# Shaping an antibody to fit a DUF952 protein

The target is a DUF952 domain-containing protein from Anaerolinea, possibly one domain of a longer chain.

Target sequence: MILFHILTASDWERARVEGTYRPESLNHEGFIHFSMRDQLLRVANTLFQGKRDLVVIEVESALLQAPLHLEPPLEGGRELFPHLYGALNLDAVRAVGRLSPEGDGAFVRFPDLHPISTHG

Our starting binder is an antibody Fv: VH: QVQLVQSGAEVAKPGTSVKLSCKASGYNINIGAMQWVKQRPGQGLEWIGTIETYYGKTGYAQKFQGKATLTADKSSKTVYMHLSSLASEDSAVYYCARLALPPSSGFDYWGQGTSVTVSS VL: DIVMTQSHLSMSTSLGDPVSITCKASQDVYDFVAWYQQKPGQSPRRLIYSASNRDIGVPDRFTGSGAGTDFTFTISSVQAEDLAVYYCQQLFDGPRTFGGGTKLEIK

This is the structural model for those sequences.
Amino acid sequence: MILFHILTASDWERARVEGTYRPESLNHEGFIHFSMRDQLLRVANTLFQGKRDLVVIEVESALLQAPLHLEPPLEGGRELFPHLYGALNLDAVRAVGRLSPEGDGAFVRFPDLHPISTHG
Amino acid sequence: QVQLVQSGAEVAKPGTSVKLSCKASGYNINIGAMQWVKQRPGQGLEWIGTIETYYGKTGYAQKFQGKATLTADKSSKTVYMHLSSLASEDSAVYYCARLALPPSSGFDYWGQGTSVTVSS
Amino acid sequence: DIVMTQSHLSMSTSLGDPVSITCKASQDVYDFVAWYQQKPGQSPRRLIYSASNRDIGVPDRFTGSGAGTDFTFTISSVQAEDLAVYYCQQLFDGPRTFGGGTKLEIK
Repeated sequence: MILFHILTASDWERARVEGTYRPESLNHEGFIHFSMRDQLLRVANTLFQGKRDLVVIEVESALLQAPLHLEPPLEGGRELFPHLYGALNLDAVRAVGRLSPEGDGAFVRFPDLHPISTHG
Repeated sequence: QVQLVQSGAEVAKPGTSVKLSCKASGYNINIGAMQWVKQRPGQGLEWIGTIETYYGKTGYAQKFQGKATLTADKSSKTVYMHLSSLASEDSAVYYCARLALPPSSGFDYWGQGTSVTVSS
Repeated sequence: DIVMTQSHLSMSTSLGDPVSITCKASQDVYDFVAWYQQKPGQSPRRLIYSASNRDIGVPDRFTGSGAGTDFTFTISSVQAEDLAVYYCQQLFDGPRTFGGGTKLEIK
């Protein structure tokens, strides 16, 4: 299963240097938020509107070391999202691309993703 | 050890409001979500809603929208439920319960319950 | 909302006999079902999670089974302390709904 995650470019660079990715959501919610392809832009517009320093990473779920659960948000709802219960091992990351808003701050185009060599 | 301690019994007049509390100890309250459940005398369990405690995000069963309002105070490790416009059908025991992680495992710890009696 | 239906409001049984309580979901909930016991005057207690896993400290006589829409909670040999109401709950979507409960009566 192919998953997507939005993060800042600086957080992605830090993760590559450290060899693992541990966002604040692990401390606050207990998991890392992921999106299916058809959820990505809605998430970007809901949580990241107008932000210009973002990247999207493409992750192969079969390569994840931590448990992955498809479940609703903690605040409820009917839509299910992938949640990773632990750190992201970087050898599961297949591609990265810049996520940029339009002039009005909206995200309307799925990002162009480029394969990467993992270090980790 | 995890403990959920709820506030004491309430007796209230119709048309008034009440604020119930649920204090958590023995775990990091900043992780996960707290649930509220209603049980009328001799009747079953009704899910009221959920609050994700770090960001304060909430979700409610449709029946309880406008009736119940959930808030959290991270510094006192307490979640609150405000019940408005009390009527006789609001007479019940109200439980708080912790959502397990992952949420598919259900509610792993329950408070002792708070009795609310609405009498005219 | 997903409706969880427990077809029996109450069941009467003798000490030492087996009993099974059923729960039907209005749609596929996979194995995302928990079972709770509520003894008279007490808070609910989780006994089973993920349809078939016993919680810590739950005796072996309590078992759960099922997936999809049909779930069963079984007590293999009913004890006096098992007098309670038993609830199923689905955890598949965000409105985390309960079944109506099945009261186990002994004697």

HC and LC mark the antibody's heavy and light chains, numbered sequentially along each, and unprefixed residues in contacts belong to the target. The site spans a helical stretch from L26 to E29, a strand from H69 to E71, the loop from P72 to R78, and nearby L80 and Y85. All the structures and binding effects we discuss are predicted, not measured.

## 1. LC R96Y

We begin with LC R96Y, in CDR-L3, and computed binding goes down. The arginine only grazes the target loop around P72 to G76, and the model cannot place the tyrosine variant reliably. Such faint contacts leave the loss unexplained, so we keep the starting design.

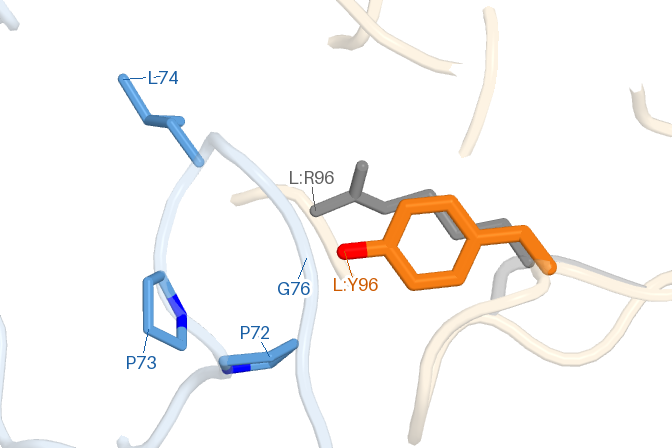
LC R96Y beside target P72, P73, L74 and G76, with the old side chain gray, the new one orange and target residues blue. Throughout, dashed lines are the polar contacts of just the one model drawn; a bond that most other predictions lack is treated as absent in the text.

## 2. HC T53P

HC T53P, in CDR-H2, is disfavored by the calculation. The threonine has no lasting contact with the target, and the variant's placement is uncertain. Proline restricts the backbone, so it may distort a loop whose neighboring residues do touch the target.

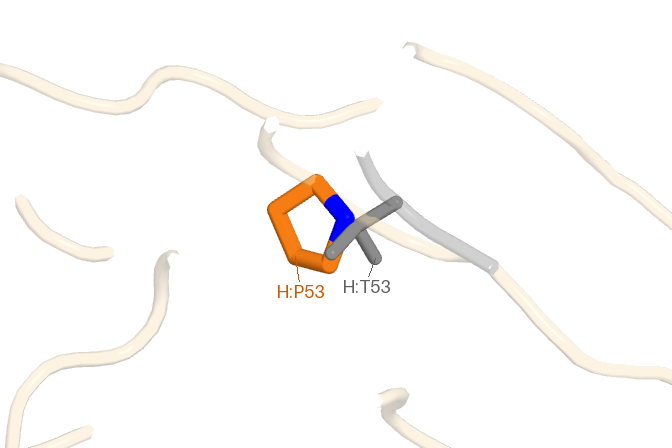
HC T53P, with no target residue near enough to draw.

## 3. HC L101I

With HC L101I, in CDR-H3, the design is less likely to bind, by the model. Leucine rests against Y85, while isoleucine yields no dependable complex. Both are hydrophobic, which suggests that branching closer to the backbone spoils the fit.

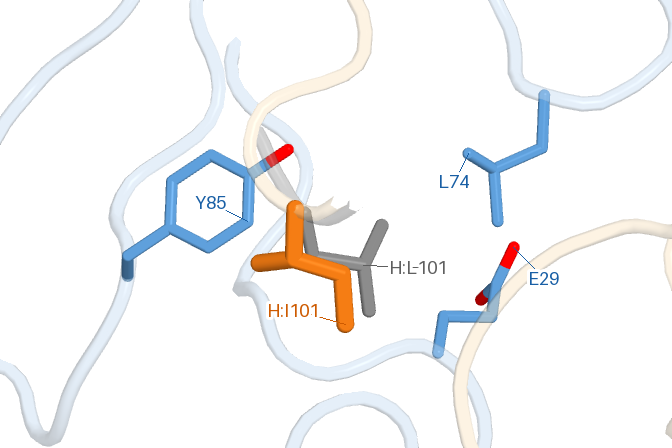
HC L101I near target E29, L74 and Y85.

## 4. HC T50V

HC T50V, in CDR-H2, is expected to give a weaker binder. Threonine hydrogen-bonds to the L74 backbone and lies against E75. Valine has a similar shape without the hydroxyl, so losing that bond is a plausible cause, though the variant's pose is unresolved.

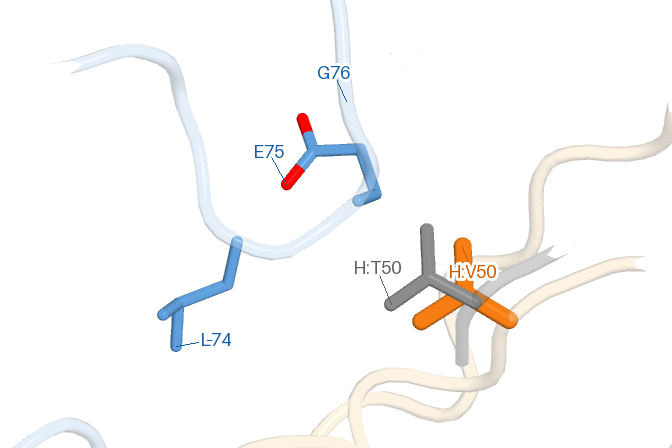
HC T50V near target L74, E75 and G76.

## 5. HC G32Y, E52R and P103K

We now combine HC G32Y, E52R and P103K, and computed binding goes up. In CDR-H2, HC E52 sat near the like-charged E29, and arginine turns that likely repulsion into a salt bridge. In CDR-H3, HC P103 leaned on E71. Lysine keeps that contact, reaches along P73 and L74, and hydrogen-bonds to the P72 backbone, while its own backbone bonds to E71 and Y85. HC Y32, in CDR-H1, finds no consistent partner.

Elsewhere, HC Y55 meets H28, LC Y30 meets L80 and LC Q27 bonds to R78, while HC T50 and LC G94 lose their hydrogen bonds to the target loop. We cannot divide the credit here, and all three mutations enter the best design so far.

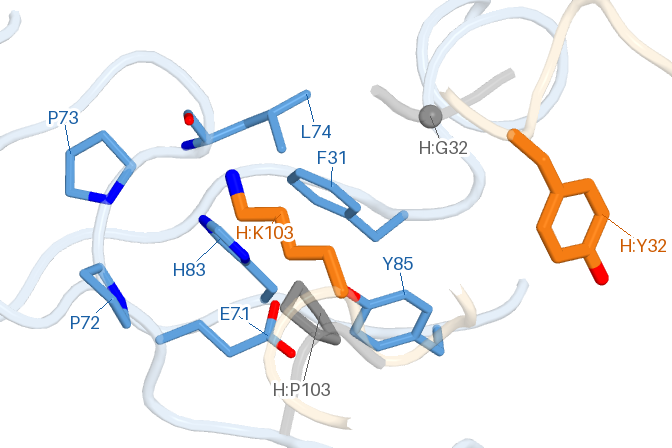
HC P103K and G32Y, with target residues including E71, P72, P73, L74 and Y85.

## 6. LC Q27Y, F32W and F92D

Together, LC Q27Y, F32W and F92D are disfavored by the calculation. LC Q27 bonds to R78, LC F32 covers P72 and L80, and LC F92 lies against R78 and L80. No reliable arrangement emerges for the variant. Aspartate beside the nonpolar L80 could be costly, but so could either larger aromatic side chain.

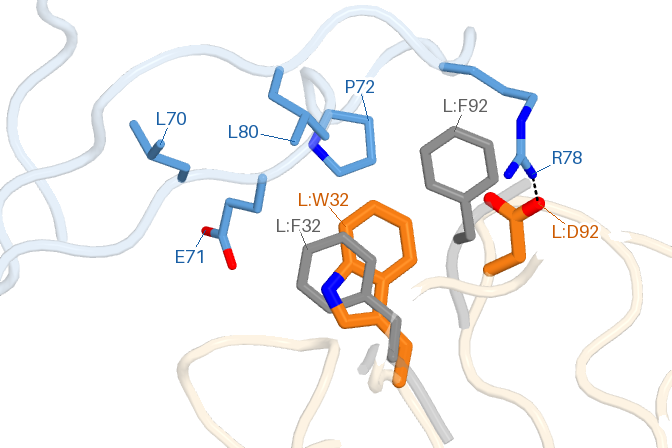
LC F32W and F92D near target L70, E71, P72, R78 and L80.

## 7. HC I31V, Y54G and S104G

HC I31V, Y54G and S104G make the design far less likely to bind, by the model, and its position becomes uncertain. HC I31 only skims the helical stretch, and HC S104 brushes E71. HC Y54, however, both rests on H28 and hydrogen-bonds to it. Removing that ring is a natural suspect, though this step does not isolate it.

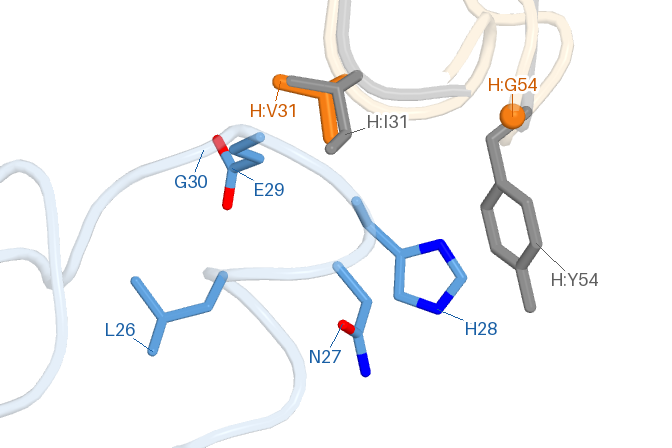
HC I31V and Y54G beside target L26 through G30.

## 8. HC P102L

Computed binding drops sharply with HC P102L. This CDR-H3 proline nestles against H69 and Y85, and the leucine variant has no trustworthy pose. Being hydrophobic is apparently not enough, so the compact ring or its hold on the backbone may matter.

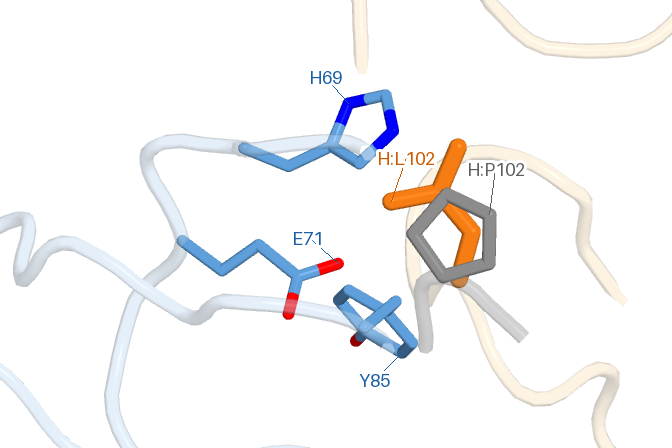
HC P102L near target H69, E71 and Y85.

## 9. HC S104A

HC S104A leaves computed binding about level. Serine and alanine both just brush E71, so the hydroxyl seems dispensable. LC F32 and LC F92 gain contacts, while HC K103's bond to Y85 and LC Q27's bond to R78 disappear. We keep the serine.

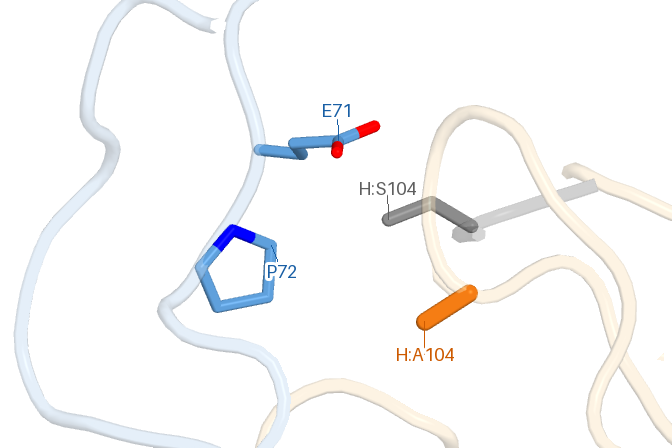
HC S104A beside target E71 and P72.

## 10. LC D93F

For LC D93F, in CDR-L3, the calculation has no real preference. Aspartate forms a salt bridge with R78, whereas phenylalanine only skirts G76 to R78. That bridge therefore looks nonessential in this design, perhaps because solvent weakens surface charge pairs. The aspartate stays.

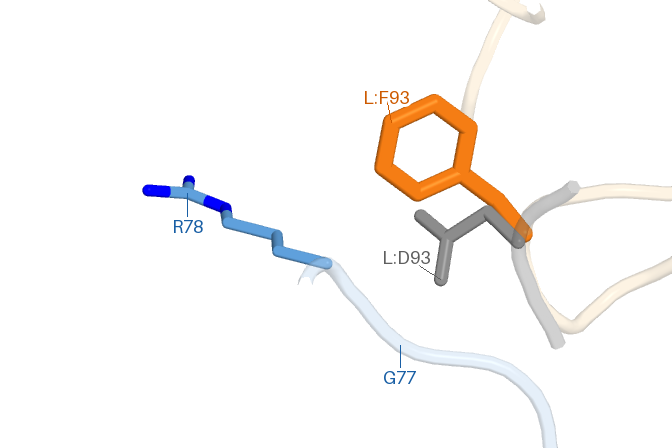
LC D93F beside target G77 and R78.

## 11. HC K103P

HC K103P restores the original proline, and we expect a much weaker binder. The model no longer settles on a complex. Proline lacks lysine's reach along E71 to L74 and cannot donate hydrogen bonds. This single reversal shows that the prediction depends on the lysine when the other mutations from step 5 are present.

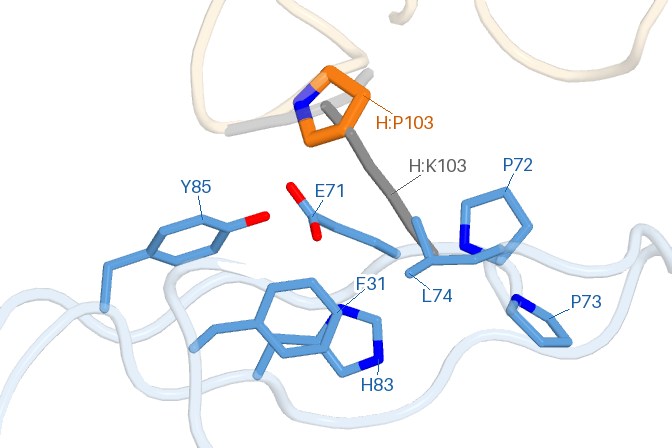
HC K103P, with target residues including E71, P72, P73, L74 and Y85.

## 12. HC P102G

HC P102G is strongly disfavored by the calculation, and the variant cannot be placed with confidence. Glycine removes the ring that touches H69 and Y85 and frees the backbone. Since a smaller residue fares badly too, crowding alone seems an insufficient explanation at this position.

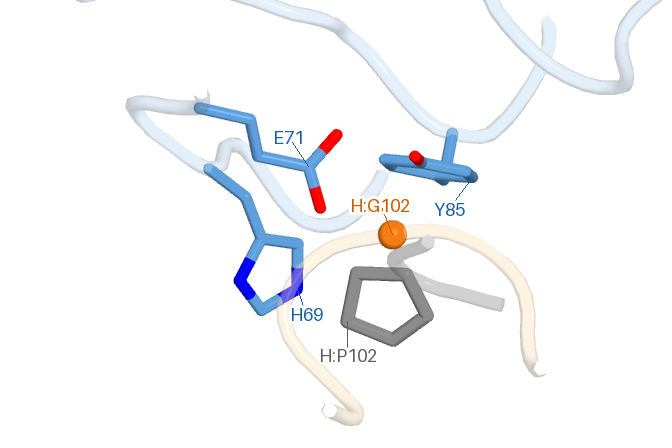
HC P102G laid onto the earlier design's pose, near target H69, E71 and Y85.

## 13. HC P102Q

With HC P102Q, computed binding falls steeply. Glutamine could in principle hydrogen-bond to H69 or Y85, but no convincing complex appears. Like leucine and glycine, it lacks the ring that may hold CDR-H3 in shape.

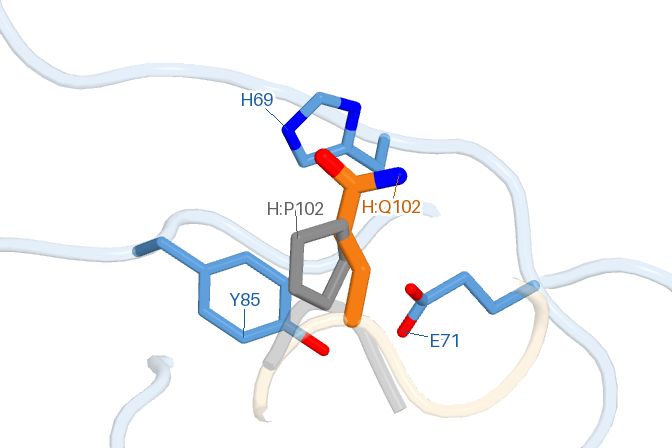
HC P102Q near target H69, E71 and Y85.

## 14. HC Y54S, K57Y and P102T

Combining HC Y54S, K57Y and P102T gives a design that is much less likely to bind, by the model. The original residues touch H28, E75 and the H69/Y85 pair, respectively, and the new pose is undetermined. Losing the proline could be enough, so we learn little about the two CDR-H2 mutations.

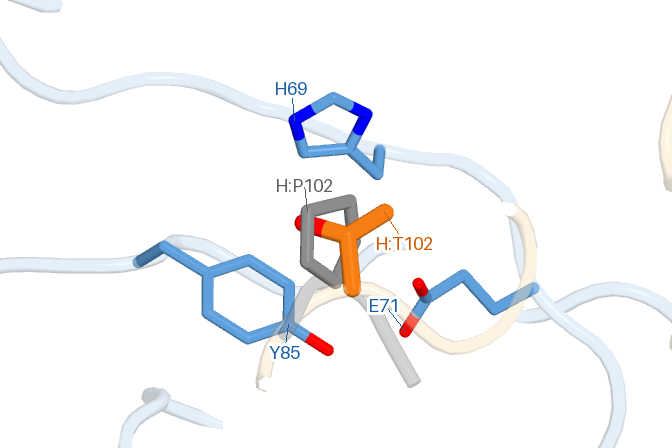
HC P102T laid onto the earlier design's pose, near target H69, E71 and Y85.

## 15. LC G94I

LC G94I, in CDR-L3, is expected to give a much stronger binder. Glycine hardly reaches G76, while isoleucine settles against both E75 and G76. It probably fills space beside the target's glycine-rich turn, where the backbone is accessible. LC I2 also meets R78, although HC K103 loses its contacts with P73 and Y85. This becomes the best design so far.

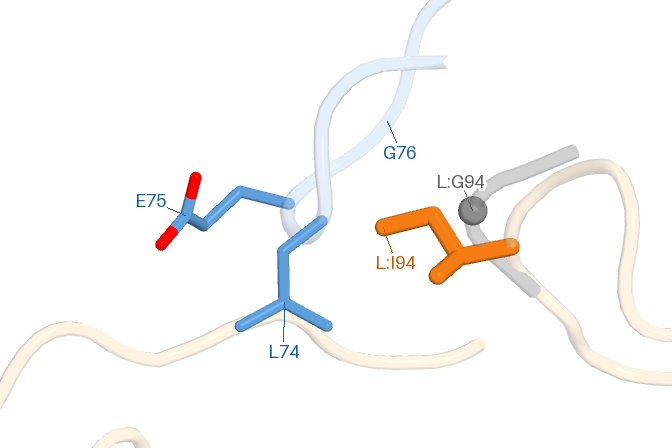
LC G94I beside target L74, E75 and G76.

## 16. LC R96Y

We return to LC R96Y, and this time it is favored by the calculation. Arginine here hydrogen-bonds to the L74 backbone, while tyrosine only grazes L74, so direct contact does not explain the gain.

The surroundings may help. HC K103 gains contact with P72 and a bond to the P73 backbone, and HC I31 meets G30, though HC Y54 loses its bond to H28. We carry the tyrosine forward. Compare step 1, and you see how a mutation's effect can depend on the rest of the design.

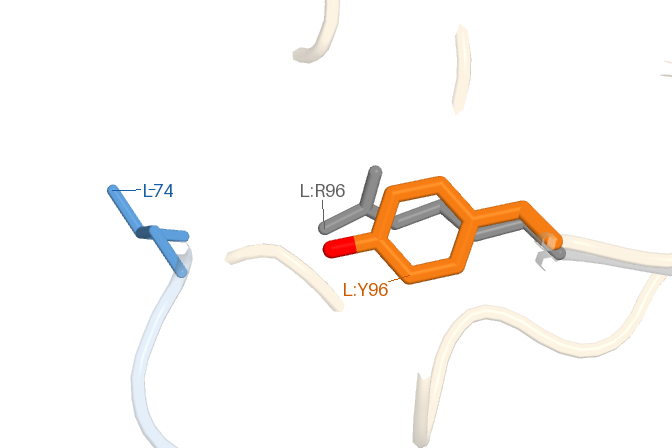
LC R96Y beside target L74.

## 17. HC R52S, LC Y30W and LC D93E

With HC R52S, LC Y30W and LC D93E, computed binding goes down sharply. HC R52 bridges to both E29 and E75, whereas serine merely brushes L74. LC W30 keeps the contact with L80. LC E93 keeps the R78 salt bridge but loses aspartate's close fit and its bond to the G77 backbone. HC K57 and HC K103 also lose contacts. Removing the positive charge between two glutamates is a likely contributor, though it is not tested alone.

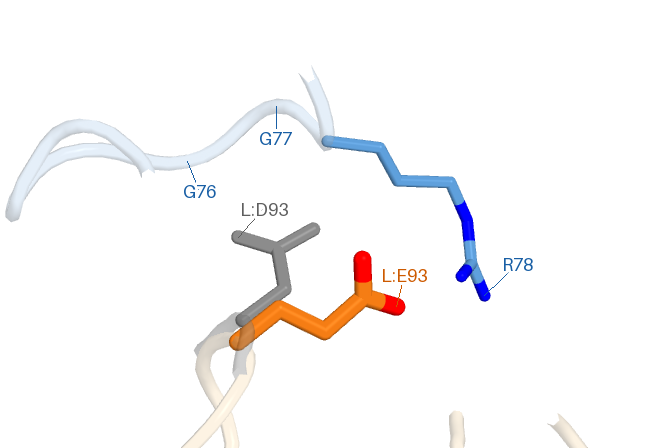
LC D93E beside target G76, G77 and R78.

## What this target wants

The best design overall comes from step 16 and carries HC G32Y, E52R and P103K with LC G94I and R96Y. It is predicted to bind far better than the start, with a confidently modelled interface.

Final sequence: VH: QVQLVQSGAEVAKPGTSVKLSCKASGYNINIYAMQWVKQRPGQGLEWIGTIRTYYGKTGYAQKFQGKATLTADKSSKTVYMHLSSLASEDSAVYYCARLALPKSSGFDYWGQGTSVTVSS VL: DIVMTQSHLSMSTSLGDPVSITCKASQDVYDFVAWYQQKPGQSPRRLIYSASNRDIGVPDRFTGSGAGTDFTFTISSVQAEDLAVYYCQQLFDIPYTFGGGTKLEIK

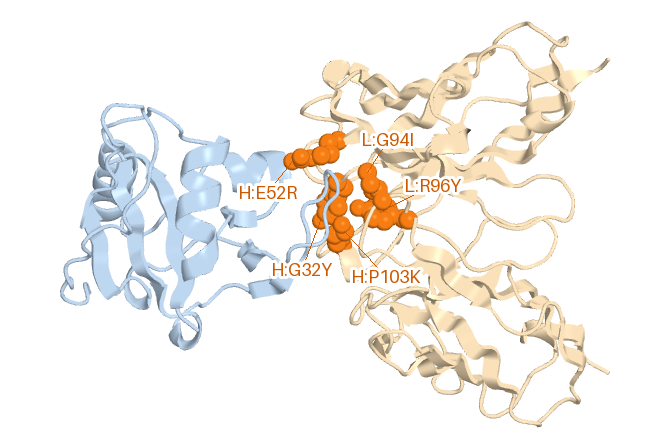
The whole final complex, with the target pale blue, the binder pale orange and side chains that differ from the start as orange spheres.

The predictions favor a CDR-H3 with leucine at HC 101 against L74 and Y85, proline at HC 102 against H69 and Y85, and lysine at HC 103 along E71 to L74. They also favor isoleucine at LC 94 beside G76, and tyrosine at LC 96 once the other mutations are in place.

With less direct evidence, they favor a positive side chain at HC 52 between E29 and E75, tyrosines at HC 54 and 55 against H28, and aromatic LC residues at 30, 32 and 92 over P72 and L80. HC 104 tolerates alanine and LC 93 tolerates phenylalanine, without gain.

The calculations most clearly discourage replacing HC P102 or reverting HC K103. In the starting design, they also disfavor proline at HC 53 and even the conservative swaps HC L101I and T50V.